Q: How does a small helical protein grip a site where greasy and aromatic side chains sit among charges and exposed backbone? The target is the immune protein Tis1 from Pseudomonas aeruginosa, and the binder is an 82-residue minibinder.

Target sequence: MAIEKGEAFARRDIYIDYDFEDVTYRWDHRQGTIHVRFYGEAESPEPVEHDNRLFNDALRFGREITREEYETGFPKG

Starting binder: SKRREAEIARAKKFEELVNKYIPILDAHLKKQEEKGLATPEEKQRIKAIVNPAKLVLNMGDTVAEQEELAKTVDKVVAEAVQ

Here is the predicted structure of the unmutated complex.
Amino acid sequence: MAIEKGEAFARRDIYIDYDFEDVTYRWDHRQGTIHVRFYGEAESPEPVEHDNRLFNDALRFGREITREEYETGFPKG
Amino acid sequence: SKRREAEIARAKKFEELVNKYIPILDAHLKKQEEKGLATPEEKQRIKAIVNPAKLVLNMGDTVAEQEELAKTVDKVVAEAVQ
Repeated sequence: MAIEKGEAFARRDIYIDYDFEDVTYRWDHRQGTIHVRFYGEAESPEPVEHDNRLFNDALRFGREITREEYETGFPKG
Repeated sequence: SKRREAEIARAKKFEELVNKYIPILDAHLKKQEEKGLATPEEKQRIKAIVNPAKLVLNMGDTVAEQEELAKTVDKVVAEAVQ
């Protein structure tokens, strides 16, 4: 299912799974920050920018997941 | 090429739209400071509106898509500065 564009990013946190690249993302709408978590790893301490190519691919081709799925993390394949 | 020209037009529209919102948010924050209402939480909320705006506008692949997405951003900014 495609990631919804628009107002949701201003109103709530959004979590994305992009299994083609074994990566997930967390959008923190209160801080306005994008966080990355690769499969099998902890969340990276450094946020990414809105123009990050991999993140934009994840927005376009990934799927929305729950907070619980993101926090659990995905195993390395 | 037409693809390169479209990419340039998209980038220019993106910057134009972002630069529309920054002064609005700055003016609101200044008013809040003058009234003694600029708590750390309120300051962070206002500063954080620019990042969602950039994210939403960058999802537009064309100038026309960006202009449509800007209607959403207009609403978010207007609500934030009420």

A: It has to cover nonpolar surface without stranding polar groups. The structures and outcomes described here are computed predictions, plausible but unverified by measurement. Every replacement is in the binder, and each design is compared with the baseline, the best so far.

Q: Does the design with asparagine in place of Lys54 and tryptophan in place of both Leu55 and Val76 gain or lose affinity?

A: It is predicted to lose affinity. In the baseline, Leu55 nestles among the target's Phe9, Trp27, Ile34 and Phe55, while Lys54 meets target His50 and Val76 meets target Ala10. The new design has no reliable placement. Tryptophan may be too bulky, but no single replacement can be blamed.

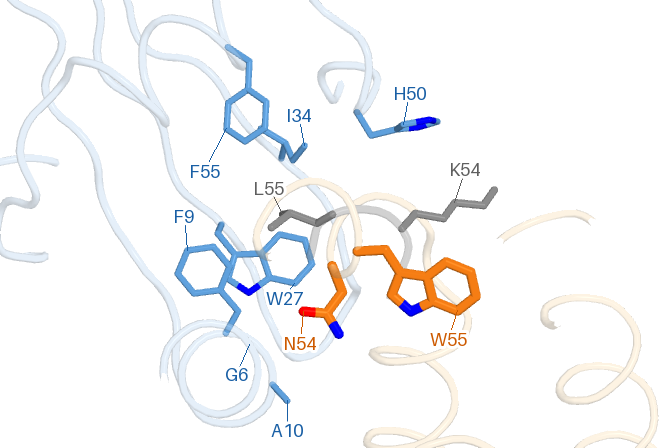
Tryptophan in place of Leu55 and asparagine in place of Lys54, with old side chains gray, new ones orange, and target residues including Phe9, Trp27 and His50 blue. Each close-up shows one of several predicted models, with close polar atoms joined by dashes; some don't hold up in repeat predictions, and the text doesn't count them.

Q: Does proline in place of Glu65 improve binding?

A: No, predicted binding worsens. Glu65 has no steady target contact, and the new pose is uncertain. Proline lacks a backbone amide hydrogen, so it may disturb the third helix.

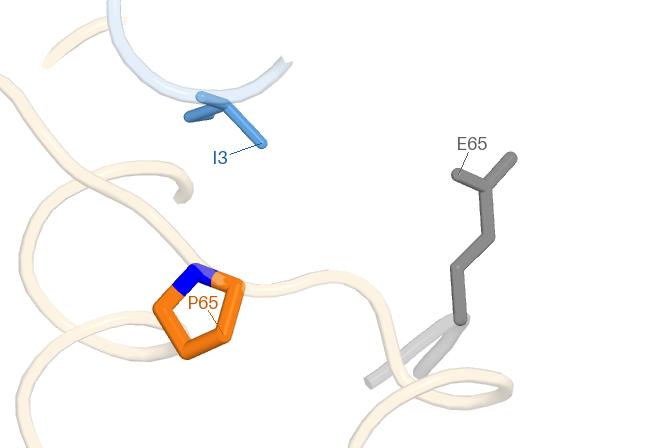
Proline in place of Glu65, with the old binder overlaid on the new pose and target Ile3 shown.

Q: Would isoleucine in place of Leu55 and glutamine in place of Met59 hurt binding?

A: Yes, they're predicted to hurt, leaving no dependable pose. Met59, in the second helix, lies against target Lys5 and Phe9. Making it polar while reshaping position 55 may weaken the nonpolar fit.

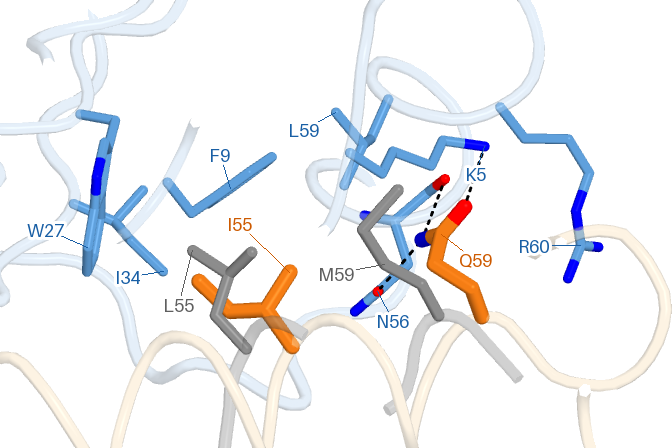
Isoleucine in place of Leu55 and glutamine in place of Met59, with target Lys5, Phe9 and Trp27.

Q: Tell me whether methionine in place of Leu55, alone, gains or loses affinity.

A: It loses affinity in the model, and its contacts are uncertain. Methionine is also nonpolar, which suggests that the target's aromatic patch prefers leucine's compact, branched shape.

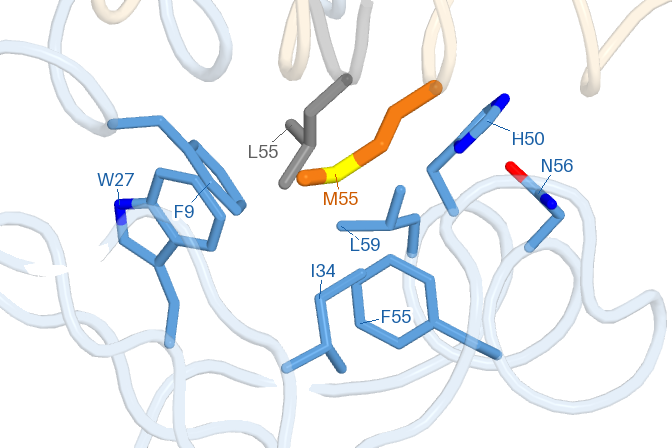
Methionine in place of Leu55, with target Phe9, Trp27, Ile34 and Phe55.

Q: Does tyrosine in place of both Gln44 and Lys54 improve binding?

A: No, it is expected to weaken it. In the baseline's second helix, Gln44 grazes target Arg30 and Gln31, and Lys54 rests against target His50. The rings cannot be placed reliably, so the cause is unclear.

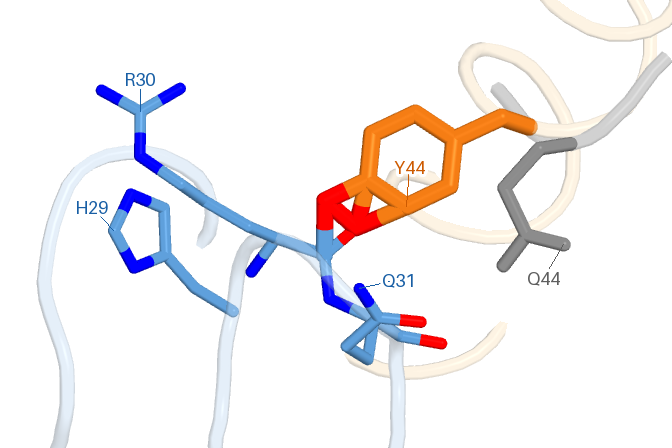
Tyrosine in place of Gln44, with the old binder overlaid on the new pose, and target His29, Arg30 and Gln31.

Q: Would glutamine in place of both Phe14 and Leu69, with aspartate in place of Met59, hurt?

A: Yes, the prediction is weaker binding, with no settled pose. Phe14 ordinarily touches target His50, Met59 meets target Lys5 and Phe9, and Leu69 skims target Gly6. All three become polar, plausibly sacrificing hydrophobic contact.

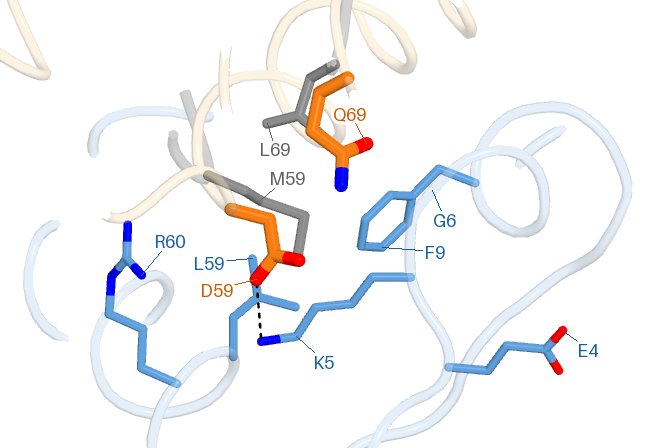
Aspartate in place of Met59 and glutamine in place of Leu69, with target Lys5, Gly6 and Phe9.

Q: Does glutamate in place of Pro52 gain or lose affinity?

A: It gains a great deal of predicted affinity. Glutamate keeps proline's contacts with target Ala10 and Trp27, reaches target Phe9, and hydrogen-bonds to the Ala10 backbone. Binder Gln44 and Asn58 also gain hydrogen bonds, though Val76 leaves target Ala10. Removing proline may let the second helix settle better. This becomes the baseline.

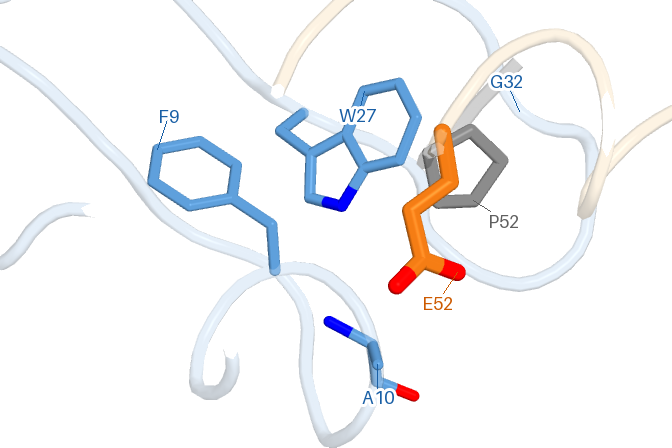
Glutamate in place of Pro52, with target Phe9, Ala10 and Trp27.

Q: Does glutamate in place of both Ile22 and Pro40, with arginine in place of Ile49, improve binding?

A: Yes, modelled binding improves, and all three carry forward. None of the old residues steadily touches the target, but long Arg49 reaches the backbone of target His29 with a hydrogen bond. That may explain the gain, although the glutamates could help without contact.

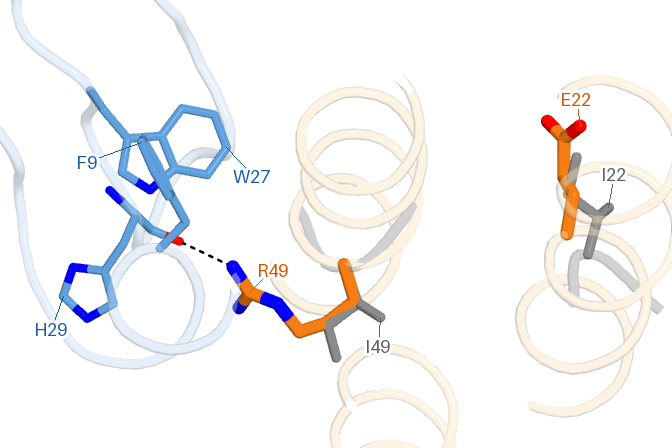
Arginine in place of Ile49 and glutamate in place of Ile22, with target Phe9, Trp27 and His29.

Q: Would lysine in place of Glu34 and isoleucine in place of Thr72 hurt?

A: No, little effect is predicted, so the baseline stays. Binder position 34 remains out of contact, and isoleucine lies against target Gly6 and Glu7 as threonine does, suggesting that the hydroxyl is dispensable.

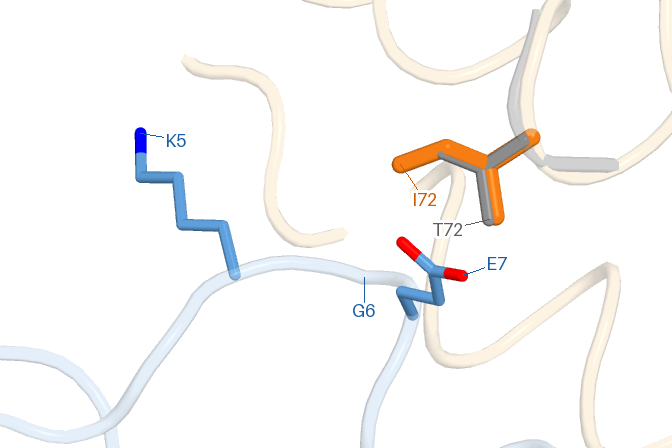
Isoleucine in place of Thr72, with target Lys5, Gly6 and Glu7.

Q: Does phenylalanine in place of His28 gain or lose affinity?

A: Neither; computed affinity is about the same, and the baseline stands. Neither ring steadily contacts the target from this first-helix position. Binder Glu52 loses its hydrogen bond to target Ala10, so that bond may not be essential.

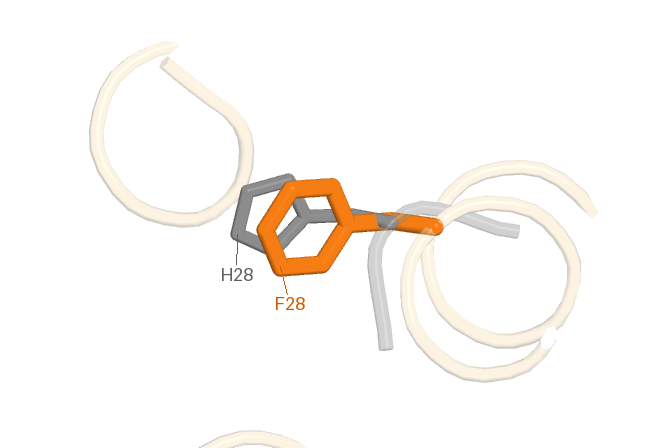
Phenylalanine in place of His28, with no target residue close enough to draw.

Q: Does tyrosine in place of both Asn58 and Asp61 improve binding?

A: No, it's predicted to be roughly neutral, and neither is kept. Tyr58 spreads across target His50, Asp51 and Asn56 but loses a backbone hydrogen bond to target Arg60. In the loop, Tyr61 trades a salt bridge with that arginine for packing against it and target Lys5. Added surface may offset the lost polar bonds.

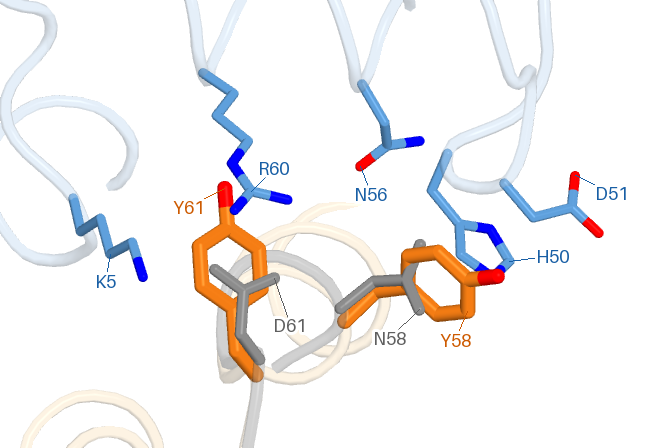
Tyrosine in place of Asn58 and Asp61, with target Lys5, His50, Asp51, Asn56 and Arg60.

Q: Would histidine in place of Ala48 and tyrosine in place of Lys54 hurt?

A: Yes, they're predicted to hurt badly. Ala48 touches target Gln31, whereas histidine spans target Arg30 through Gly32 and bonds to the backbone of target His29. Tyr54 keeps target His50 and adds Asp51. However, binder Gln44 and Arg49 lose their hydrogen bonds to the target backbone, so the rings may displace better interactions.

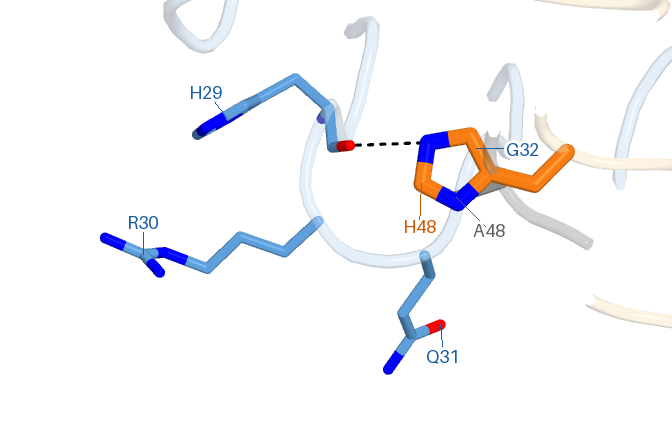
Histidine in place of Ala48, with target His29, Arg30, Gln31 and Gly32.

Q: Does phenylalanine in place of Gly60 gain or lose affinity?

A: Predicted affinity falls sharply, and no trustworthy pose emerges. Gly60 only brushes target Arg60, but the binder's loop may need glycine's small size or unusual backbone angles.

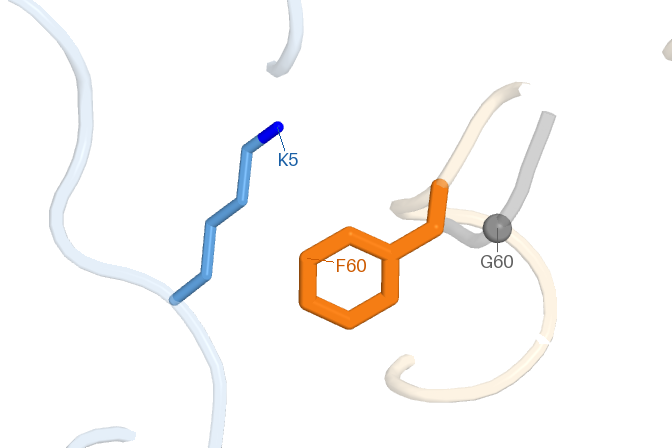
Phenylalanine in place of Gly60, with target Lys5.

Q: Do tyrosine in place of Glu52 and isoleucine in place of Leu55 improve binding?

A: Yes, slightly, in the model, and both enter the baseline. Tyr52 lies across target Gly6, Phe9 and Ala10, giving up Trp27 and bonding to the backbone of Gly6 instead of Ala10. Ile55 keeps leucine's partners and adds target His50. Binder Arg49 shifts its bond from target His29 to Ala10. Neither replacement can take sole credit.

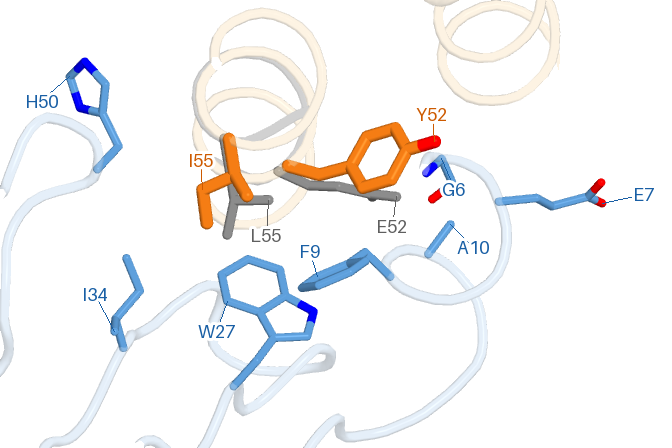
Tyrosine in place of Glu52 and isoleucine in place of Leu55, with target Gly6, Phe9, Ala10 and Trp27.

Q: Would phenylalanine in place of His28 and leucine in place of Ile55 hurt?

A: No, they're expected to help, and both are kept. Leucine drops the contact with target His50, which binder Asn58 regains. Phe28 has no steady contact and is neutral alone in an earlier baseline, so leucine is the likelier cause, though it is not isolated here.

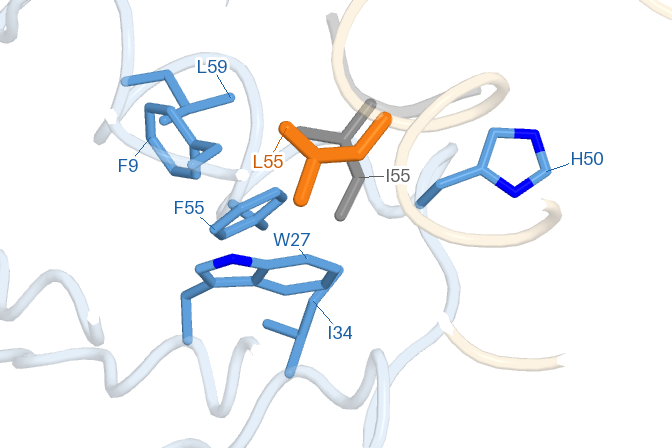
Leucine in place of Ile55, with target Phe9, Trp27, Ile34, His50 and Phe55.

Q: Does tyrosine in place of Val56 gain or lose affinity?

A: It loses a great deal of predicted affinity. Valine sits against target Gly6. Tyrosine adds a hydrogen bond to that backbone and touches target Lys5, but binder Tyr52 loses its packing against Gly6 and Arg49 its bond to target Ala10. The larger ring may crowd its neighbors.

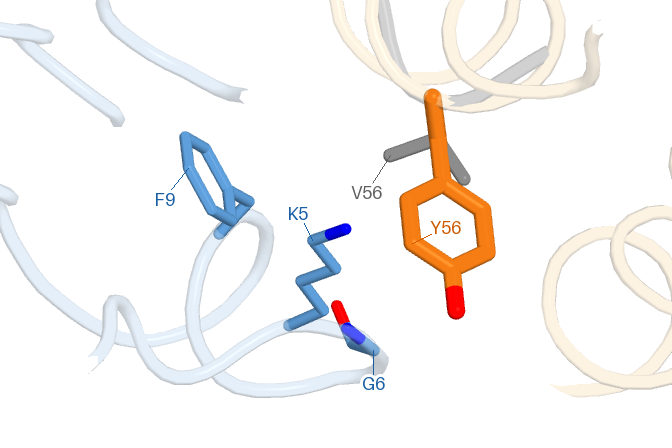
Tyrosine in place of Val56, with target Lys5, Gly6 and Phe9.

Q: Do histidine in place of Gln44, tyrosine in place of Asn58 and serine in place of Glu79 improve binding?

A: No, the prediction is roughly neutral, so the baseline stays. His44 forfeits glutamine's hydrogen bonds to target Gln31. Tyr58 exchanges bonds to target His50 and Arg60 for broader contact with target His50, Asp51 and Asn56, perhaps compensating. Position 79 has no steady contact either way.

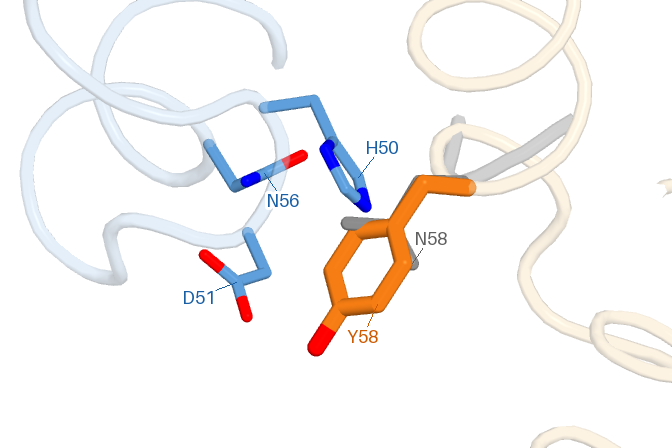
Tyrosine in place of Asn58, with target His50, Asp51 and Asn56.

Q: Which design is best overall?

A: The one carrying Glu22, Phe28, Glu40, Arg49 and Tyr52, with Leu55 restored. It is predicted to bind far better than the start, with a confidently modelled interface.

Final binder: SKRREAEIARAKKFEELVNKYEPILDAFLKKQEEKGLATEEEKQRIKARVNYAKLVLNMGDTVAEQEELAKTVDKVVAEAVQ

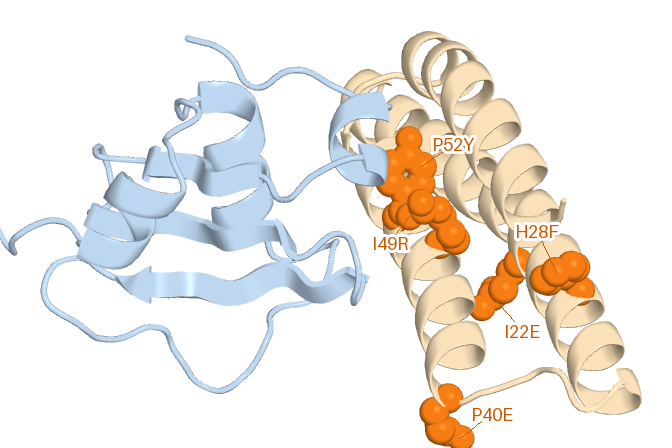
The final complex, with the target pale blue, the binder pale orange, and side chains that differ from the start as orange spheres.

Q: What does this target want from a binder?

A: The predictions favor an interface carried by the second helix. Leucine suits position 55, against target Phe9, Trp27, Ile34 and Phe55. Position 52 favors glutamate or tyrosine, which both pack and reach the target backbone, over proline. Around them, the favored design keeps Ala48 and Val56 small and Met59 nonpolar, while Gln44, Arg49, Asn51 and Asn58 hydrogen-bond to the target backbone. At the edges, binder Asp61 and Lys75 pair with target Arg60 and Glu7, though neither salt bridge appears indispensable.

The predictions argue against proline at 65, methionine at 55, and large rings at 56 or 60. Designs with polar residues at 59, or with Lys54 replaced, also fare worse, though always alongside other replacements. Extra contacts appear to be poor value when they displace the interactions already there.